The target is reactive intermediate/imine deaminase.

Target sequence: MKKIISTDNAPSAIGTYSQAILANDFLFISGQIPLDPEKMELVEGIDNQIRMVFKNIKEILKEANMSYSNIIKLTILLDNLENFEKVNEIMGQLFDKPYPARAAYEVAKLPKNSSIEIETIAYQGSE

Starting minibinder sequence: GLAERAYAIANRLQFEDPEASTRLGYAYKQFRKVFRDAPELADRHFQILVLLYEADEERGLEAIAVIETGDPEEIRAVAAYLEERADELQ

Every structure and binding effect described here is calculated, and none has been measured.

## Design 1: Two tyrosines

The starting binder is the first template. On its second helix, Tyr26 rests against target Lys39, and Tyr28 covers target Ser12 and Ile14. What does Y26F/Y28L do?

Prediction: Binding is strongly impaired, and no reliable complex emerges. Leucine may be too small to replace the ring at 28, though the pair leaves either substitution suspect.

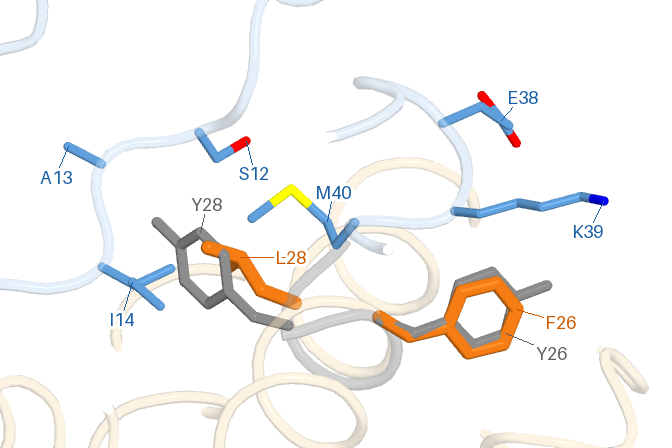
Y26F/Y28L near target Ser12, Ile14 and Lys39, with old side chains gray, new ones orange and target residues blue. In every panel, a dashed line is a polar contact in that particular model; some don't hold up in repeat predictions, and the text doesn't count them.

## Design 2: Positions 7, 32 and 33

Binder Tyr7, on the first helix, lies over target Gly15 and Thr16, while Arg32 and Lys33 form salt bridges with target Asp8 and Glu38. How does Y7F/R32Y/K33P fare?

Prediction: The calculation heavily disfavors it and cannot place the binder with confidence. Both bridging charges are gone, and proline could distort the second helix.

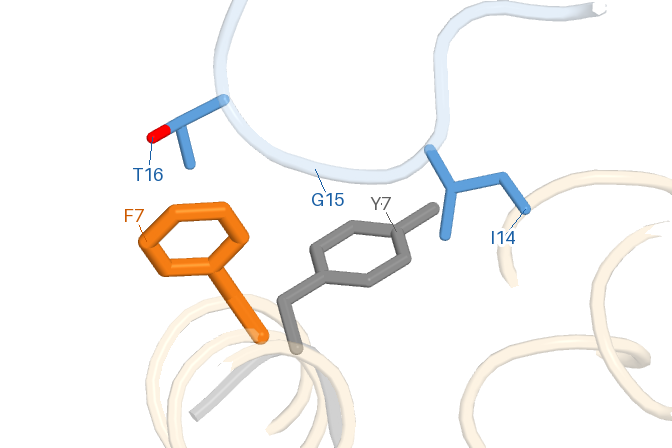
Y7F beside target Ile14, Gly15 and Thr16.

## Design 3: Rearranging charges

Y28K/R32E replaces the binder's ring over target Ser12 and Ile14 and reverses the charge facing target Asp8. Is this an improvement?

Prediction: The pair is deleterious. Lys28 hydrogen-bonds to the backbone of target Ala13, and Glu32 to target Ser12. Binder Gln14 also reaches target Ile14, and binder Arg36 bridges to Asp8. These gains probably cannot offset losing the ring and putting two negative charges close together.

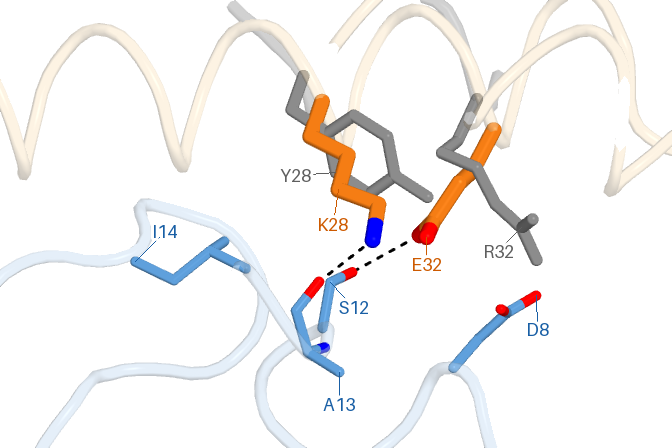
Y28K/R32E with target Asp8, Ser12, Ala13 and Ile14.

## Design 4: Polar side chains at 7 and 28

Binder Tyr7 and Tyr28 both meet the target loop spanning Ser12 to Thr16. What happens with Y7E/Y28Q?

Prediction: The effect is severely deleterious, leaving the binding arrangement uncertain. Flexible polar side chains presumably cover this loop less well than broad rings.

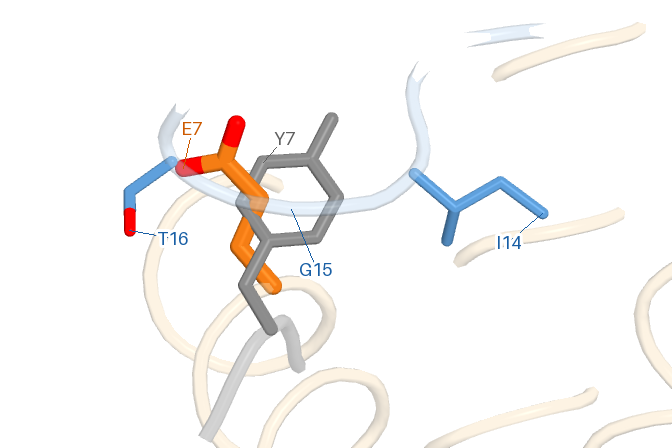
Y7E next to target Ile14, Gly15 and Thr16.

## Design 5: Positions 14 and 29

Binder Gln14 shares a backbone hydrogen bond with target Lys112, and binder Lys29 donates hydrogen bonds to the backbones of target Asp8 and Pro37. Does Q14Y/K29R help?

Prediction: It greatly impairs binding, and no trustworthy complex forms. Either larger side chain could crowd the interface, but there are no dependable contacts to tell us.

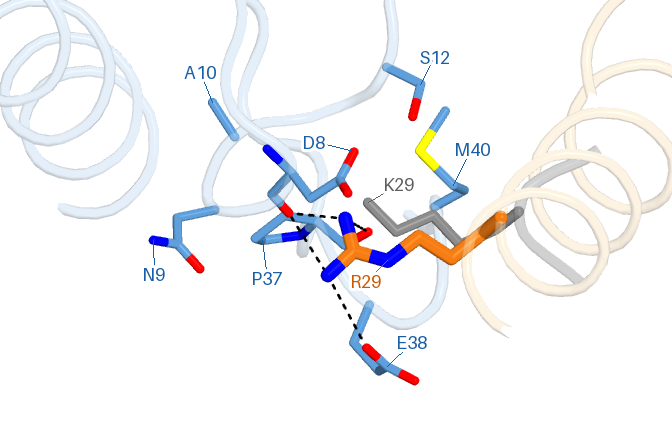
K29R among target Asp8, Ala10, Ser12 and Pro37.

## Design 6: Two arginines

Y26R/K29R changes the binder's ring beside target Lys39 and its lysine between target Asp8 and Pro37. How do the arginines compare?

Prediction: They are disfavored. Arg26 still touches Lys39 and bridges to target Glu41. Arg29 keeps both backbone bonds, leans against Pro37 and bridges to target Glu38. These added contacts do not explain the decline. Since a complex survives with Arg29, Tyr14 becomes the likelier cause of the lost arrangement in design 5.

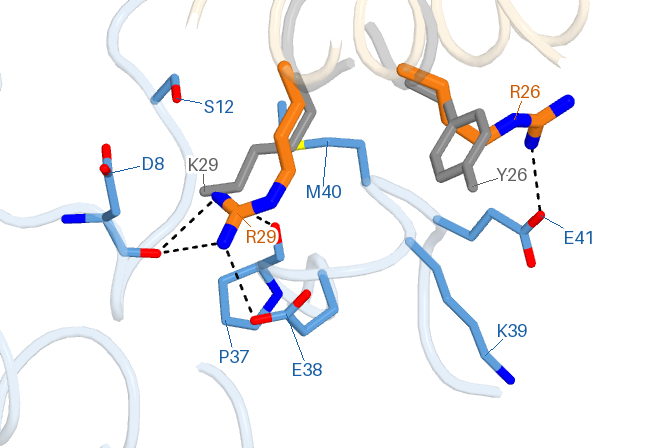
Y26R/K29R with target Asp8, Pro37, Glu38, Lys39 and Glu41.

## Design 7: Positions 21 and 26

On the second helix, binder Ser21 hydrogen-bonds to target Lys112, and Tyr26 meets target Lys39. What should we expect from S21E/Y26F?

Prediction: Binding improves, and this design becomes the template. Glu21 forms a salt bridge with Lys112, while Phe26 keeps the Lys39 contact. Binder Tyr7 now reaches target Ile14, and binder Gln14 and Pro18 gain contacts with Lys112. Charge pairing is a plausible reason, although neither substitution is tested alone. The tolerance of Phe26 also points toward Y28L as the problem in design 1.

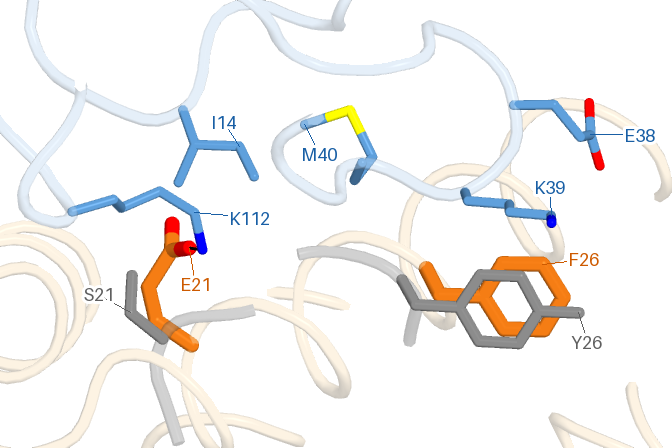
S21E/Y26F near target Ile14, Lys39 and Lys112.

## Design 8: Along the first helix

Binder Ala10 only grazes target Ile14, Gln14 contacts target Lys112, and Phe15 lies against target Lys109 and Pro111. Is A10S/Q14M/F15W favored?

Prediction: The combination is beneficial, and all three substitutions enter the template. Ser10 hydrogen-bonds to the Ile14 backbone, Met14 settles against Pro111, and Trp15 spans target Lys109, Leu110 and Pro111. Binder Asn11 also bonds to target Thr16, and binder Glu21 touches Ile14. Broader nonpolar coverage of one loop and new hydrogen bonds to another may both contribute.

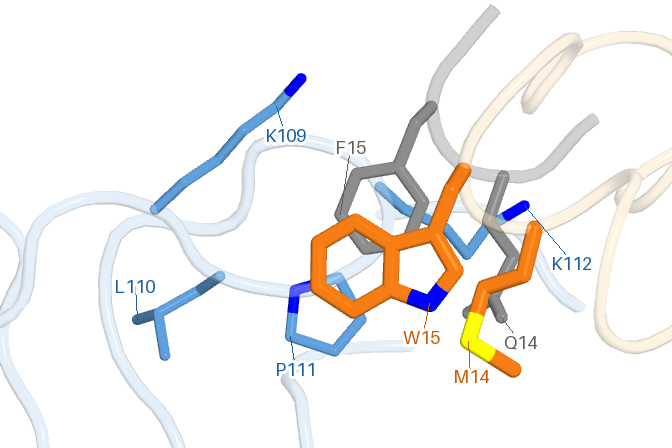
Q14M/F15W against target Lys109, Leu110, Pro111 and Lys112.

## Design 9: Two serines

Binder Glu21 touches target Ile14 and pairs with target Lys112. One turn along, Gly25 makes only slight contact with target Ile14 and Met40. What follows from E21S/G25S?

Prediction: Binding is substantially impaired. Both serines hydrogen-bond to Lys112, Ser25 meets Met40, and binder Arg36 bridges to target Asp8. However, the Glu21 salt bridge disappears, as do the Tyr7 contact with Ile14 and the hydrogen bonds from binder Ser10 and Asn11. A side chain at 25 may nudge the binder out of place.

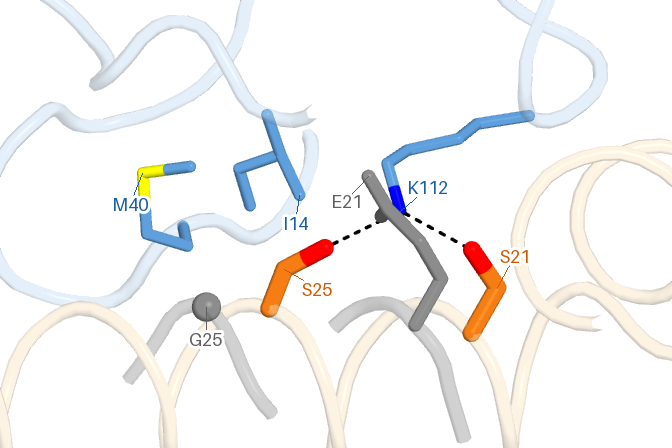
E21S/G25S beside target Ile14, Met40 and Lys112.

## Design 10: Along the second helix

E21D/G25P/K33Q shortens the binder's partner for target Lys112, replaces the glycine near target Met40, and neutralizes the partner of target Glu38. What is the result?

Prediction: The calculation strongly disfavors it, and the binder shifts. Asp21 and Gln33 find no lasting partners, while Pro25 touches Met40. Binder Met14 and Trp15 gain contacts, but Tyr7 leaves target Ile14, and Ser10 and Asn11 lose their hydrogen bonds. Two missing salt bridges and a proline within the helix could each be costly.

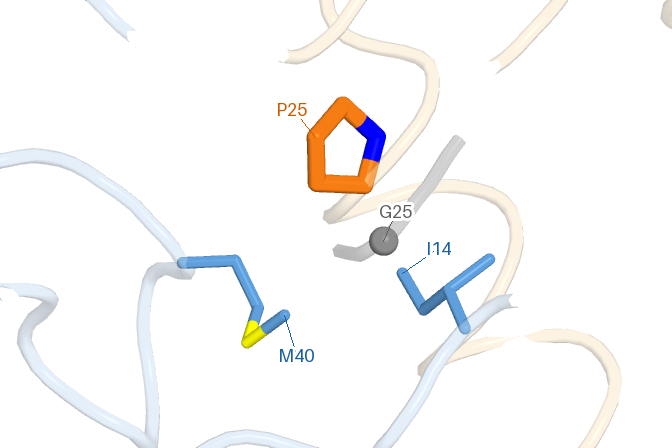
G25P with target Ile14 and Met40.

## Design 11: Exchanging rings

Binder Tyr7 covers target Ile14 and Gly15, and Phe46, on the third helix, also touches Ile14. How does Y7H/F46Y compare with the template?

Prediction: It is markedly deleterious. Tyr46 retains the Ile14 contact, but His7 gives it up, touching target Gly15 and Thr16. More polar rings may suit the isoleucine poorly, though this modest change in contacts hardly accounts for so large an effect.

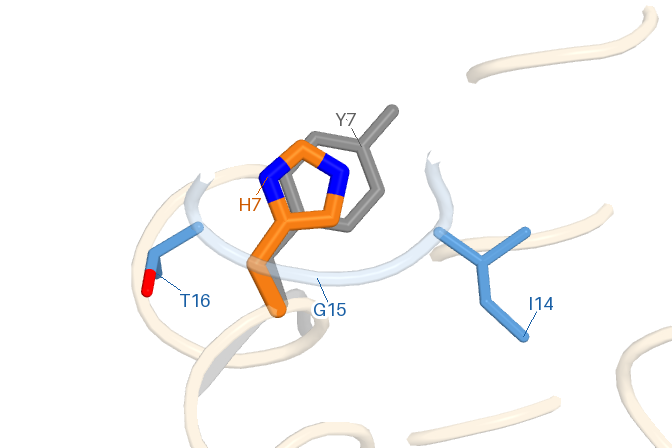
Y7H alongside target Ile14, Gly15 and Thr16.

## Design 12: Positions 30 and 46

Binder Gln30 has no persistent partner on the target, whereas Phe46 meets target Ile14. What does Q30W/F46H bring?

Prediction: A large impairment of binding results, with no dependable placement of the binder. As in design 11, a more polar ring at 46 may be unwelcome, but the bulky Trp30 could also be responsible.

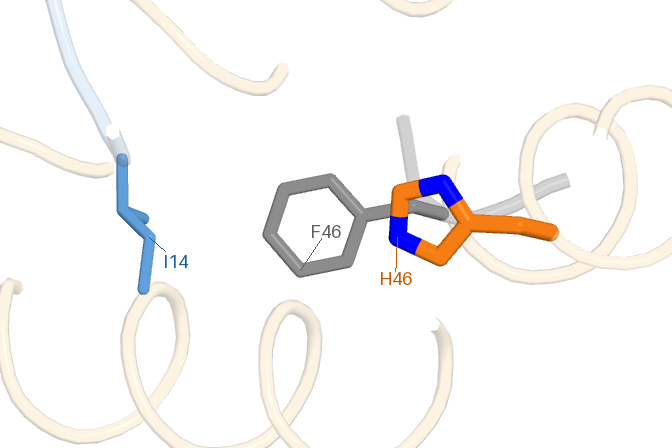
F46H near target Ile14.

## Design 13: Positions 15 and 33

Binder Trp15 spans target Lys109 through Pro111, and Lys33 pairs with target Glu38. Where does W15F/K33I leave us?

Prediction: The pair is strongly disfavored. Phe15 misses target Leu110, and Ile33 has no stable contact. Binder Met14 engages target Lys112, but the Ser10 and Asn11 hydrogen bonds vanish, and Glu21 leaves target Ile14. The smaller ring and the lost charge probably loosen opposite ends of the interface.

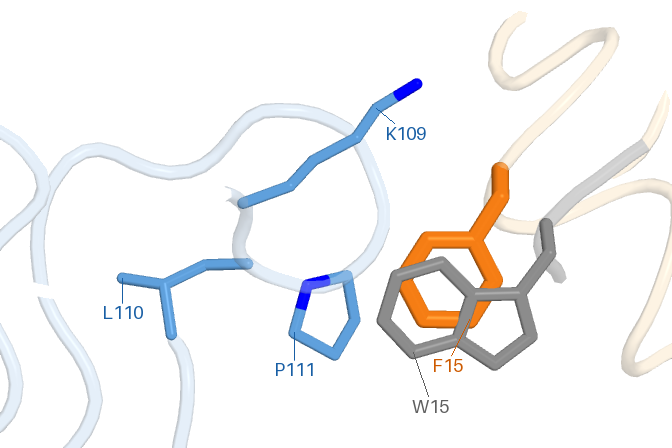
W15F against target Lys109, Leu110 and Pro111.

## Design 14: Positions 10, 25 and 29

Binder Ser10 bonds to the backbone of target Ile14, and Gly25 sits near target Met40. Binder Lys29 bonds to target Ser12 and the backbones of target Asp8, Ala10 and Pro37, and touches Met40. Does S10Y/G25Y/K29R improve on this?

Prediction: It is highly deleterious. Tyr10 touches Ile14 without the hydrogen bond, while Tyr25 bonds to the Ser12 backbone and contacts Ile14 and Met40. Arg29 keeps only Asp8 and Pro37 as partners. Binder Asn11 loses its bond to target Thr16, and Pro18 leaves target Lys112. The added bulk seems to disrupt a close polar fit.

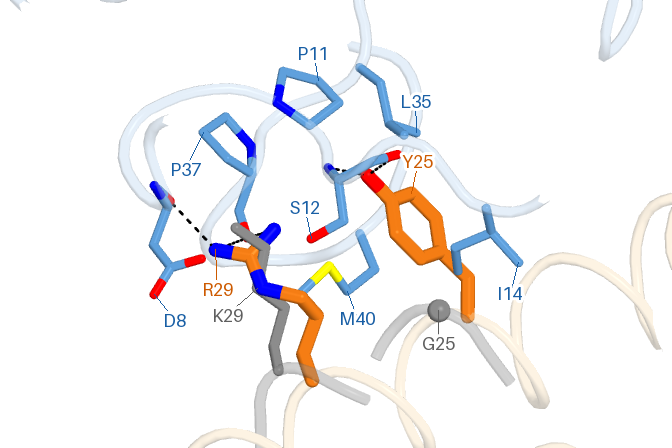
G25Y/K29R among target Asp8, Ser12, Ile14, Pro37 and Met40.

## Design 15: Two small residues

Binder Ala8 just brushes target Thr16, as Gly25 does target Ile14 and Met40. What is the effect of A8T/G25S?

Prediction: It impairs binding. Thr8 makes no consistent contact, and Ser25 meets Met40. Binder Glu21 leaves Ile14, and the Ser10 and Asn11 hydrogen bonds are lost. Their loss in design 9 as well suggests that even serine at 25 disturbs the fit.

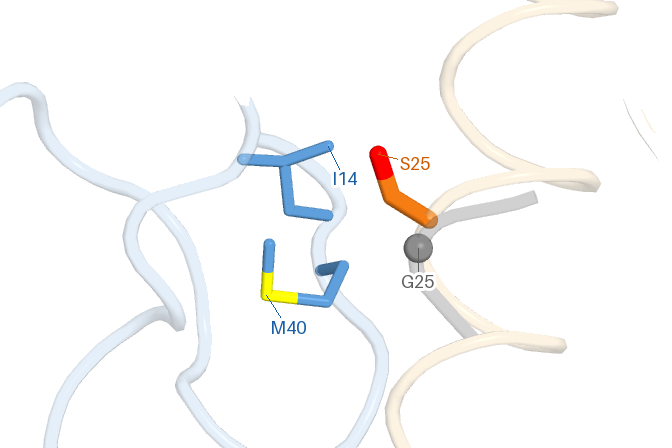
G25S next to target Ile14 and Met40.

## Design 16: Positions 14 and 33

Binder Met14 rests against target Pro111, and Lys33 bridges to target Glu38. How does M14Q/K33L fare?

Prediction: The calculation disfavors it by a wide margin. Gln14 bonds to the backbone of target Lys112, and Leu33 touches target Asp8. Binder Tyr7 leaves target Ile14, and Ser10 and Asn11 again lose their hydrogen bonds. The new contacts appear to be poor replacements for nonpolar packing and a salt bridge.

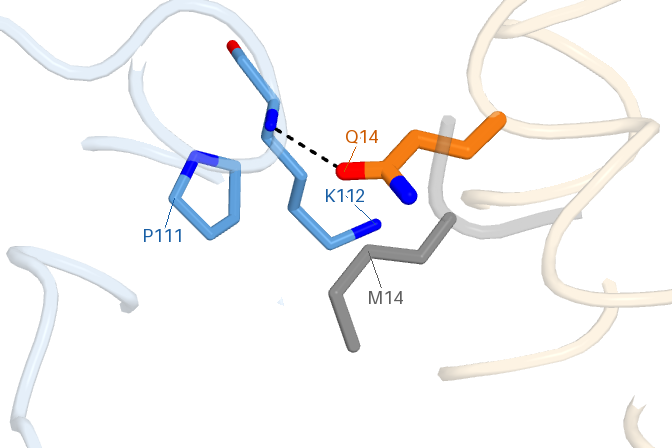
M14Q beside target Pro111 and Lys112.

## Design 17: Positions 14 and 29

M14Y/K29L replaces the binder's methionine at target Pro111 and the lysine linking target Asp8, Ala10, Ser12 and Pro37. Is this beneficial?

Prediction: It is severely deleterious, and no credible complex is found. Leucine cannot supply the lysine's side-chain hydrogen bonds, and Tyr14 accompanies the same kind of outcome in design 5, so both may contribute.

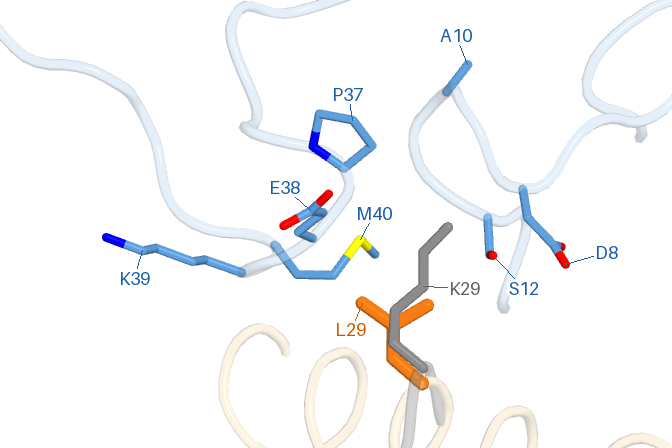
K29L near target Asp8, Ala10, Ser12 and Pro37.

## What the predictions favor

The best is design 8, which carries A10S/Q14M/F15W/S21E/Y26F. It has a confidently modelled interface and is predicted to improve binding greatly over the start.

Final sequence: GLAERAYAISNRLMWEDPEAETRLGFAYKQFRKVFRDAPELADRHFQILVLLYEADEERGLEAIAVIETGDPEEIRAVAAYLEERADELQ

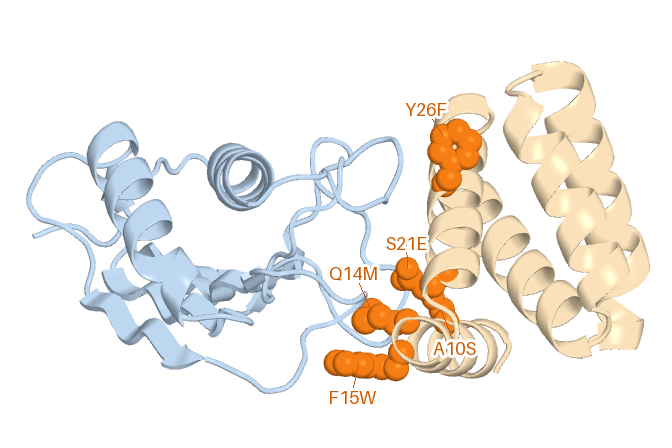
The final complex, with the target pale blue, the binder pale orange and side chains that differ from the start as orange spheres.

The predictions favor a binder that surrounds target Ile14 with aromatic rings, here Tyr7, Tyr28 and Phe46, while binder Ser10 and Asn11 hydrogen-bond to the same loop. The target loop from Lys109 to Pro111 suits a broad tryptophan at binder position 15 and a flexible, nonpolar methionine at 14. Binder Phe26 covers target Lys39 without needing a hydroxyl.

Charges are favored where they meet a complementary partner: binder Glu21 with target Lys112, Arg32 with target Asp8, and Lys33 with target Glu38. At binder position 29, lysine is preferred, linking two target loops through their backbones.

The calculations argue against any side chain tried in place of binder Gly25, tyrosine at 14, smaller or more polar replacements for the rings around Ile14, proline within the second helix, and an acid facing target Asp8. Because every design combines substitutions, these preferences for individual positions remain inferences.